Mutations in an antibody Fv modelled against a bacterial proteic killer suppression protein

Target, proteic killer suppression protein: MEVEFKNKKLQKCYEIHSKGVREFGDVVASKYILRINTIMAASNIDELNRMPVIRCHPLHGNREGQYAINLTGQMRLIFTLDGDKLQIAKIEEVSKHYDG

Starting Fv, with heavy and light chains each numbered sequentially: VH: QVQLQQSGAELVRPGTSVKISCKASGYILKYVPLGWVKQRPGHGLEWIGDIQQLERLINYNEKFKGKATLTADTSSSTAYMQLSSLTSEDSAVYFCATFYRGKTYWGQGTTLTVSS VL: DIQMTQSSSSFSVSLGDRTTITCKASEDISYSLAWFQQKPGNAPRLLISGASKLQTGVPSRFSGSGSGKDYTLSITSLQTEDVATYYCQQKSLFSWTFGGGTKLEIK

Computed backbone of the complex, before any changes:
């Protein structure tokens, strides 16, 4: 899948580990990079859904249209999908609490 | 400039074990899976398995379970594949490879010759 | 597990001709297909990703197409440096699956 970022801060946290550490702390920063690389390596959202360790799932309610992937027990990566043949994942935020 | 540098050629006797290394530069090994591929003449490319160190996830091709053991040392940015109980069927070129930001990168290959 | 089949193991082609190499997946792989070129003594070289995305530095005479289960690598105006073995690959988060390879030879 292809990956886009909501803003430059999120992109730089992926590209530069130390910026991620300042923003999220070391453990979350490392998982952030790992999960984005996992999204890039996946063929489509269905493949991500089959990987139990990341717990990829759609969100509902006021977050309809968003997906979540676990980073840690308390932190998750929020993204949206675009495109019909080649899916593009847009990284939206790193969120503290699961509310899906 | 992702680079994967493999250890040199090995000549070993049947029934022994060998450990092949793959050193990664230009990216951080713990953030992507590193895979291993076997190539024998006339047999094409055959995926052995891959390792993702940060999640401690290892995937094996069923054919290579019990034959190959994958490990990694993130402090040295080096992945390892150990092949056990070697036979002539294990004589091949072995590649490490990784998928990073939409591209596949390959090591230069390590030739293993198993003979008496 | 997904299986990748290349129906021809080898064939001979004249210089300057157009040729095609086919790859069939056992199930719909939704463009998650790569093409590699390999010459003897070398590691494989990525030519095309995402079924049709030509890699930087690869000549424009190479192209990829297909959808669903059926994919094609095309080479127009075949050159001597194109003599190689060509592999298709489906990559997943859980495994890498290669086709058996197709060796091109010059008549």
């Amino acid at each position: 899948m292809e990956v886009e970022f909501k803003n430059k801060k999120l992109q730089k946290c992926y590209e530069i580990h130390s910026k991620g550490v300042r923003e999220f702390g070391d453990v979350v920063a490392s998982k952030y990079i790992l999960r984005i690389n996992t999204i890039m390596a996946a063929s489509n959202i269905d493949e991500l859904n089959r990987m139990p360790v990341i717990r990829c799932h759609p969100l509902h309610g006021n977050r309809e249209g968003q997906y979540a992937i676990n980073l840690t027990g308390q932190m998750r990566l929020i993204f949206t999908l675009d495109g019909d043949k080649l899916q593009i994942a847009k990284i939206e935020e790193v969120s503290k609490h699961y509310d899906g | 400039q992702v680079q994967l540098q493999q250890s040199g050629a090995e000549l070993v006797r049947p029934g022994t074990s060998v450990k092949i290394s793959c050193k990664a530069s230009g990216y951080i090994l713990k953030y992507v899976p590193l895979g291993w591929v076997k190539q024998r003449p006339g047999h094409g490319l055959e995926w052995i398995g891959d390792i993702q160190q940060l999640e401690r996830l290892i995937n094996y091709n069923e054919k290579f379970k019990g034959k190959a053991t994958l490990t990694a040392d993130t402090s040295s940015s080096t992945a390892y594949m150990q092949l056990s109980s070697l036979t002539s069927e294990d004589s091949a070129v072995y590649f490490c490879a990784t998928f990073y930001r939409g591209k596949t990168y390959w090591g230069q290959g390590t030739t293993l010759t198993v003979s008496s | 597990d997904i299986q990748m089949t290349q129906s021809s193991s080898s064939f001979s082609v004249s210089l300057g001709d157009r040729t095609t190499i086919t790859c069939k997946a056992s199930e719909d792989i939704s463009y998650s297909l790569a093409w590699f070129q390999q010459k003897p003594g070398n590691a494989p070289r990525l030519l095309i990703s995402g079924a049709s995305k030509l890699q930087t530095g690869v000549p424009s005479r190479f192209s990829g197409s297909g959808s669903g289960k059926d994919y094609t690598l095309s080479i127009t105006s075949l050159q001597t440096e194109d003599v190689a073995t060509y592999y298709c690959q489906q990559k997943s988060l859980f495994s890498w699956t290669f086709g058996g390879g197709t060796k091109l030879e010059i008549k």

All structures and binding outcomes described here were predicted by computation, and none was measured in an experiment.

(1) The first mutant carried heavy Y31F, in CDR-H1. Heavy Tyr31 had hydrogen-bonded to target His17 and Ser30, rested against Ser30 and Ile33, and formed a backbone hydrogen bond to Asn37. The modelled interaction became stronger, and this mutant became the parent sequence, the best design so far and the basis for further mutations. Phe31 lay against His17, Ser30 and Ile33 and kept the backbone bond. Since only a hydroxyl had been removed, its hydrogen bonds may not have repaid the cost of taking a polar group out of water.

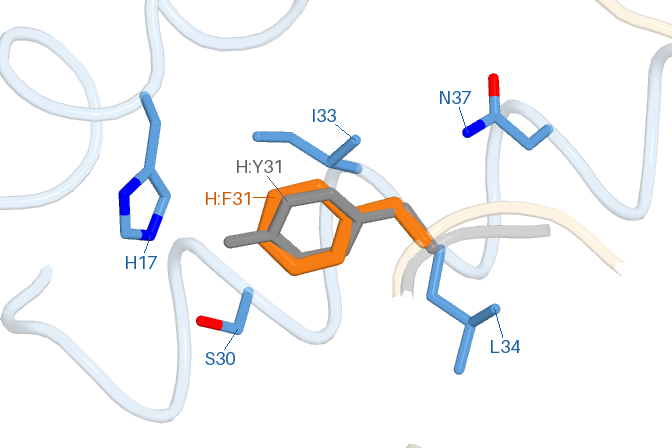
Heavy Y31F beside target His17, Ser30, Ile33 and Asn37, with the old side chain in gray, the new one in orange and target residues in blue. In every panel, a dashed line is a polar contact in that particular model; the text counts only contacts that most of the models share.

(2) Heavy F31M replaced the ring that touched target His17, Ser30 and Ile33 with a flexible, nonpolar chain. The predicted interaction was essentially unchanged, and Phe31 was retained. Met31 gave up those contacts and the backbone bond to Asn37, touching Leu34 instead, while heavy Arg101 shifted its hydrogen bond from target Tyr14 to the backbone of Glu15. An aromatic ring thus seemed dispensable, perhaps because another nonpolar group could settle on a neighboring part of the helix.

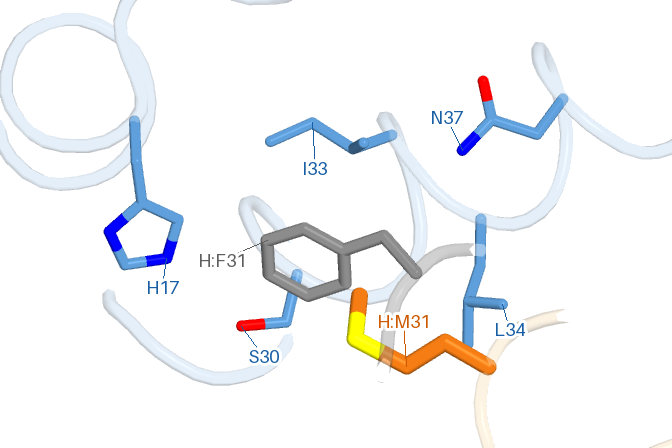
Heavy F31M with target His17, Ser30, Ile33, Leu34 and Asn37.

(3) Light S32L, in CDR-L1, altered a serine that hydrogen-bonded to Ser43 in a target loop. The mutation left the modelled interaction about as strong as before and was not kept. Leu32 leaned against Ser43, and new contacts appeared between heavy Val32 and target Asn37 and between heavy Leu54 and target Lys31. Either the hydrogen bond was worth little or the added packing offset its loss.

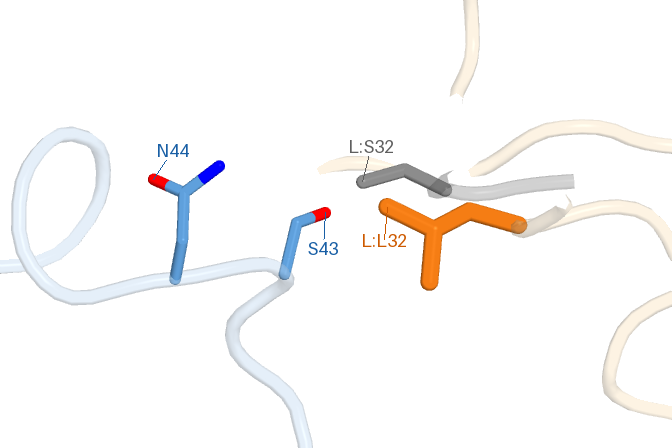
Light S32L next to target Ser43 and Asn44.

(4) Light S32G removed the side chain that bonded to target Ser43 altogether. No appreciable change in binding was predicted, and the parent sequence stood. Gly32 had no lasting contact with the target, although heavy Lys30 gained a hydrogen bond to target Ser30, and heavy Val32 and Leu54 made the same new contacts as in the leucine mutant. With serine, leucine and glycine performing alike, light position 32 appeared to contribute little.

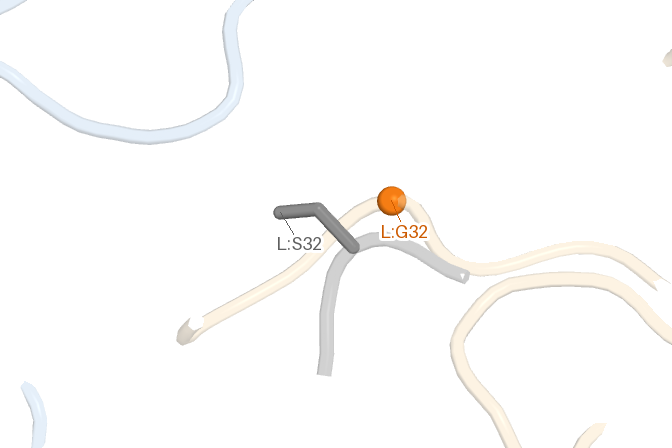
Light S32G with the parent laid onto the mutant's pose and no target residue near enough to be drawn.

(5) In CDR-L3, light S92K put a long, positively charged side chain in place of a serine hydrogen-bonded to target Glu47. The modelled interaction weakened, so the mutation was discarded. Lys92 lay against Glu47 without forming a salt bridge and brought its charge close to target Arg50. Repulsion may have contributed, as may the difficulty of fitting a long, strongly hydrated residue where a small one had been.

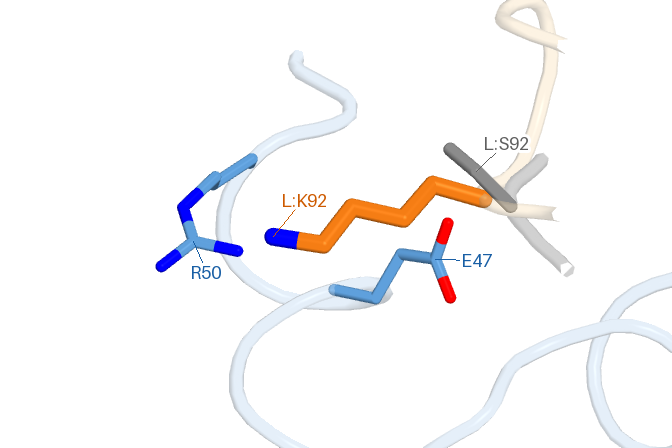
Light S92K with target Glu47 and Arg50.

(6) Heavy E55R reversed a charge in CDR-H2, where Glu55 formed salt bridges with target Lys31 and Arg35 and touched Leu34 on the same helix. The computed interaction was far weaker, and Glu55 stayed. The mutant could not be placed on the target with confidence, so no new contacts could be assigned. Arginine presumably both removed the salt bridges and set a positive charge against a positive patch.

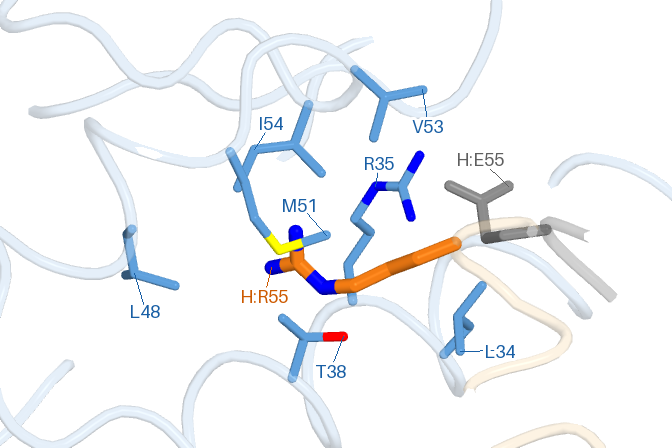
Heavy E55R laid onto the parent's pose, near target Leu34, Arg35, Thr38 and Met51.

(7) Light S92N exchanged the serine bonded to target Glu47 for a somewhat larger, neutral amide. Predicted binding held at about the level of the parent sequence, which was left as it was. Asn92 only grazed Glu47. The serine's hydrogen bond therefore seemed unnecessary, provided that the replacement was compact and uncharged.

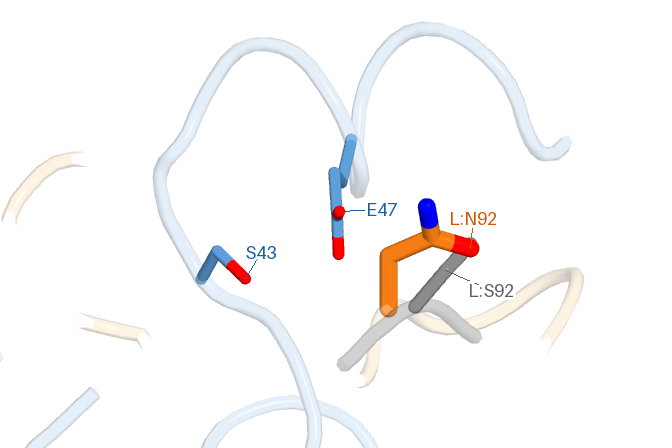
Light S92N beside target Ser43 and Glu47.

(8) Light L93W enlarged a CDR-L3 residue that nestled among target Thr38, Ala41, Ala42, Glu47 and Met51, with a backbone hydrogen bond to Glu47. The result was a weaker modelled interaction, and Leu93 was kept. Trp93 preserved the backbone bond and still touched Thr38 and Met51, but no longer packed against Ala41, Ala42 or Glu47. The broad, rigid indole probably could not enter a recess that suited the branched leucine.

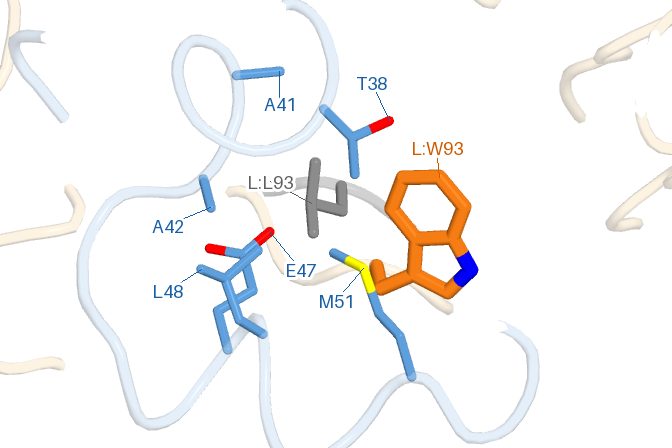
Light L93W among target Thr38, Ala41, Ala42, Glu47, Leu48 and Met51.

(9) Light K53H, in CDR-L2, changed a lysine that formed a salt bridge with Glu2 on a target strand. The modelled interaction grew neither stronger nor weaker to any notable degree, and the mutation was set aside. His53 hydrogen-bonded to Glu2 and lay against it, while light Phe94 gained contact with target Glu47. A polar partner for Glu2 apparently served about as well as a fully charged one.

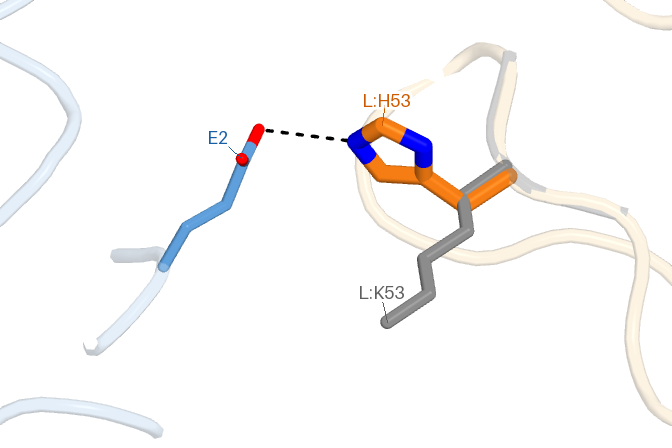
Light K53H and target Glu2, with the parent laid onto the mutant's pose.

(10) Heavy E55Q kept the shape of the glutamate that paired with target Lys31 and Arg35 but removed its charge. This weakened the predicted interaction, and the parent sequence was retained. Gln55 hydrogen-bonded to Arg35 and Thr38 and touched Leu34 and Met51. Elsewhere, heavy Leu54 lost contact with target Ser30 and Leu34, and heavy Phe31 with His17, whereas gains included a salt bridge from light Asp28 to target Lys85. The negative charge itself seemed to matter, since neutral hydrogen bonds did not make up for it.

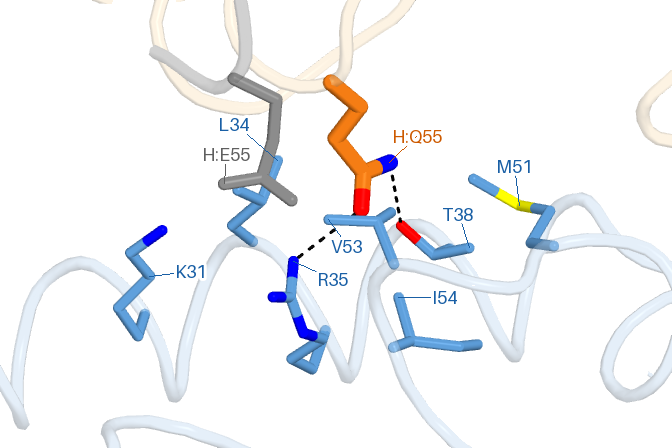
Heavy E55Q with target Lys31, Leu34, Arg35, Thr38 and Met51.

(11) Light G50L added a side chain in CDR-L2, where glycine had scarcely reached target Leu86. The computed interaction remained much the same, and the mutation was not carried forward. Leu50 touched target Glu2, while small gains and losses occurred elsewhere, including loss of the bond between light Ser32 and target Ser43. There appeared to be room here, but an acidic neighbor probably offered leucine little hydrophobic reward.

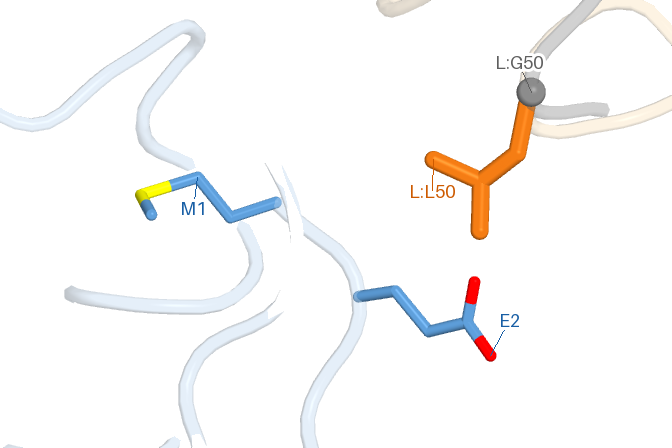
Light G50L near target Met1 and Glu2, with the parent laid onto the mutant's pose.

(12) Heavy F31R introduced a charged side chain where phenylalanine lay against target His17, Ser30 and Ile33. The modelled interaction became weaker, and Phe31 remained. Arg31 touched His17 and hydrogen-bonded to it and to Ser30, but lost the Ile33 contact and the backbone bond to Asn37. Methionine had lost these too without penalty, so polarity was the likelier cause. Both tyrosine and arginine had bonded to His17 and Ser30, and both fared worse than phenylalanine.

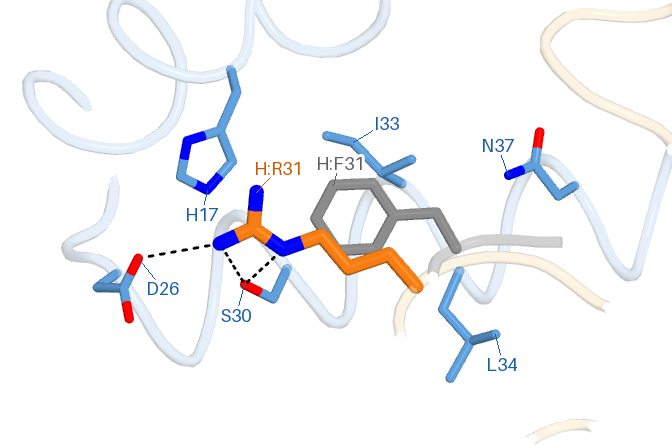
Heavy F31R with target His17, Asp26, Ser30, Ile33 and Asn37.

(13) Heavy E55K substituted lysine for the glutamate bridging target Lys31 and Arg35. Predicted binding weakened sharply, and the mutant was rejected. The Fv adopted a different pose, in which Lys55 hydrogen-bonded to the backbone of target Val3, away from its former partners. Together with the arginine and glutamine mutants, this suggested that removing the negative charge was costly and that reversing it undermined the original binding mode.

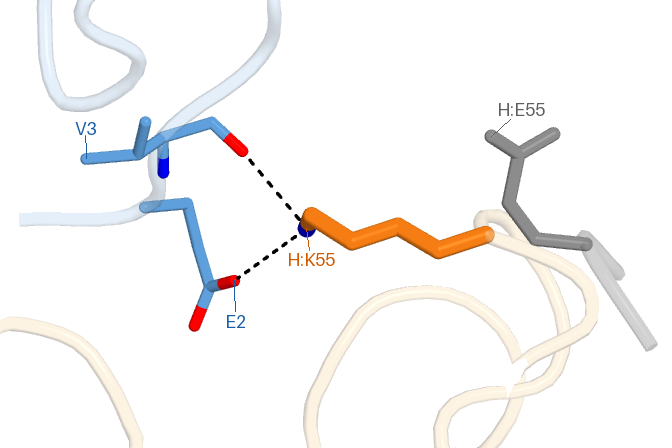
Heavy E55K near target Glu2 and Val3, with the parent laid onto the mutant's pose.

(14) Light S92E placed an acid where serine hydrogen-bonded to target Glu47. A weaker interaction was predicted, and Ser92 was preserved. Glu92 formed a salt bridge with target Arg50 but also lay against the like-charged Glu47. As lysine had been unfavorable and asparagine tolerated, a long side chain of either charge seemed ill suited to this site, perhaps because it could not approach one member of the Glu47 and Arg50 pair without meeting the other.

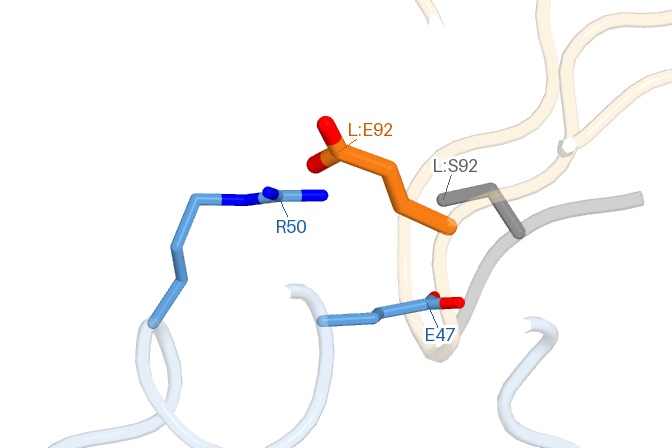
Light S92E with target Glu47 and Arg50.

(15) Light S30K lengthened a CDR-L1 serine that made only glancing contact with target Asn44 and Lys85. The modelled interaction strengthened, and the mutant became the parent sequence. Lys30 extended along Asn44 and formed a salt bridge with target Asp46. Heavy Arg101 and light Phe94 gained contact with target Glu15 and Glu47, respectively, while hydrogen bonds from heavy Arg101 to Tyr14 and from light Ser32 to Ser43 were lost. These shifts had also occurred in mutants that brought no gain, so the benefit most plausibly came from reaching Asp46.

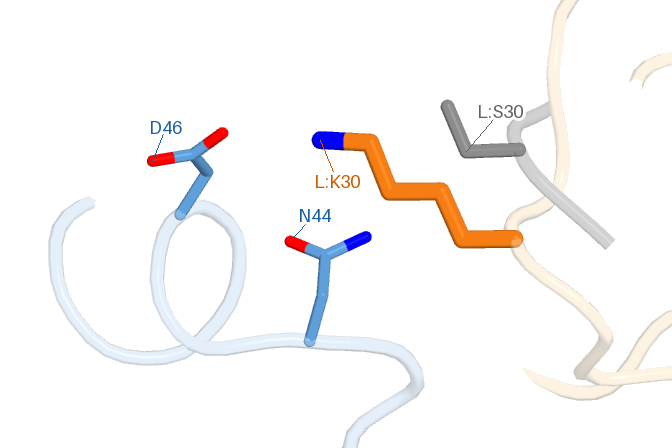
Light S30K with target Asn44 and Asp46.

The best design overall combined heavy Y31F/light S30K. It had a confidently modelled interface and was predicted to bind more strongly than the starting Fv.

Its sequence was: VH: QVQLQQSGAELVRPGTSVKISCKASGYILKFVPLGWVKQRPGHGLEWIGDIQQLERLINYNEKFKGKATLTADTSSSTAYMQLSSLTSEDSAVYFCATFYRGKTYWGQGTTLTVSS VL: DIQMTQSSSSFSVSLGDRTTITCKASEDIKYSLAWFQQKPGNAPRLLISGASKLQTGVPSRFSGSGSGKDYTLSITSLQTEDVATYYCQQKSLFSWTFGGGTKLEIK

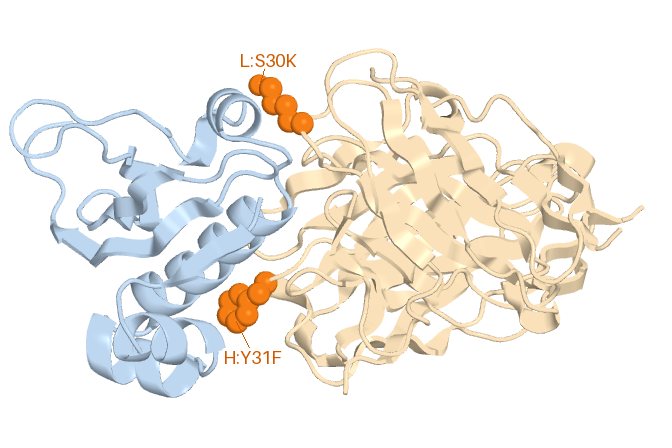
The whole final complex, with the target in pale blue, the Fv in pale orange and the side chains that differ from the start as orange spheres.

Taken together, the predictions favored an acidic residue at heavy position 55, facing target Lys31 and Arg35, and this was the most sensitive position examined. They also favored a nonpolar residue, phenylalanine or methionine, at heavy 31; leucine rather than tryptophan at light 93, beside target Thr38, Ala41 and Ala42; a small neutral residue at light 92, near Glu47; and lysine at light 30, within reach of Asp46. Heavy Gln52, Leu54, Phe99 and Arg101 and light Tyr31 and Phe94 also contacted the target but were never mutated, so their preferences remained unknown. Light positions 32, 50 and 53 accepted the substitutions tried without predicted gain. The changes to avoid, according to the models, were loss and especially reversal of the charge at heavy 55, a polar or charged side chain at heavy 31, a long charged one at light 92, and a bulky ring at light 93.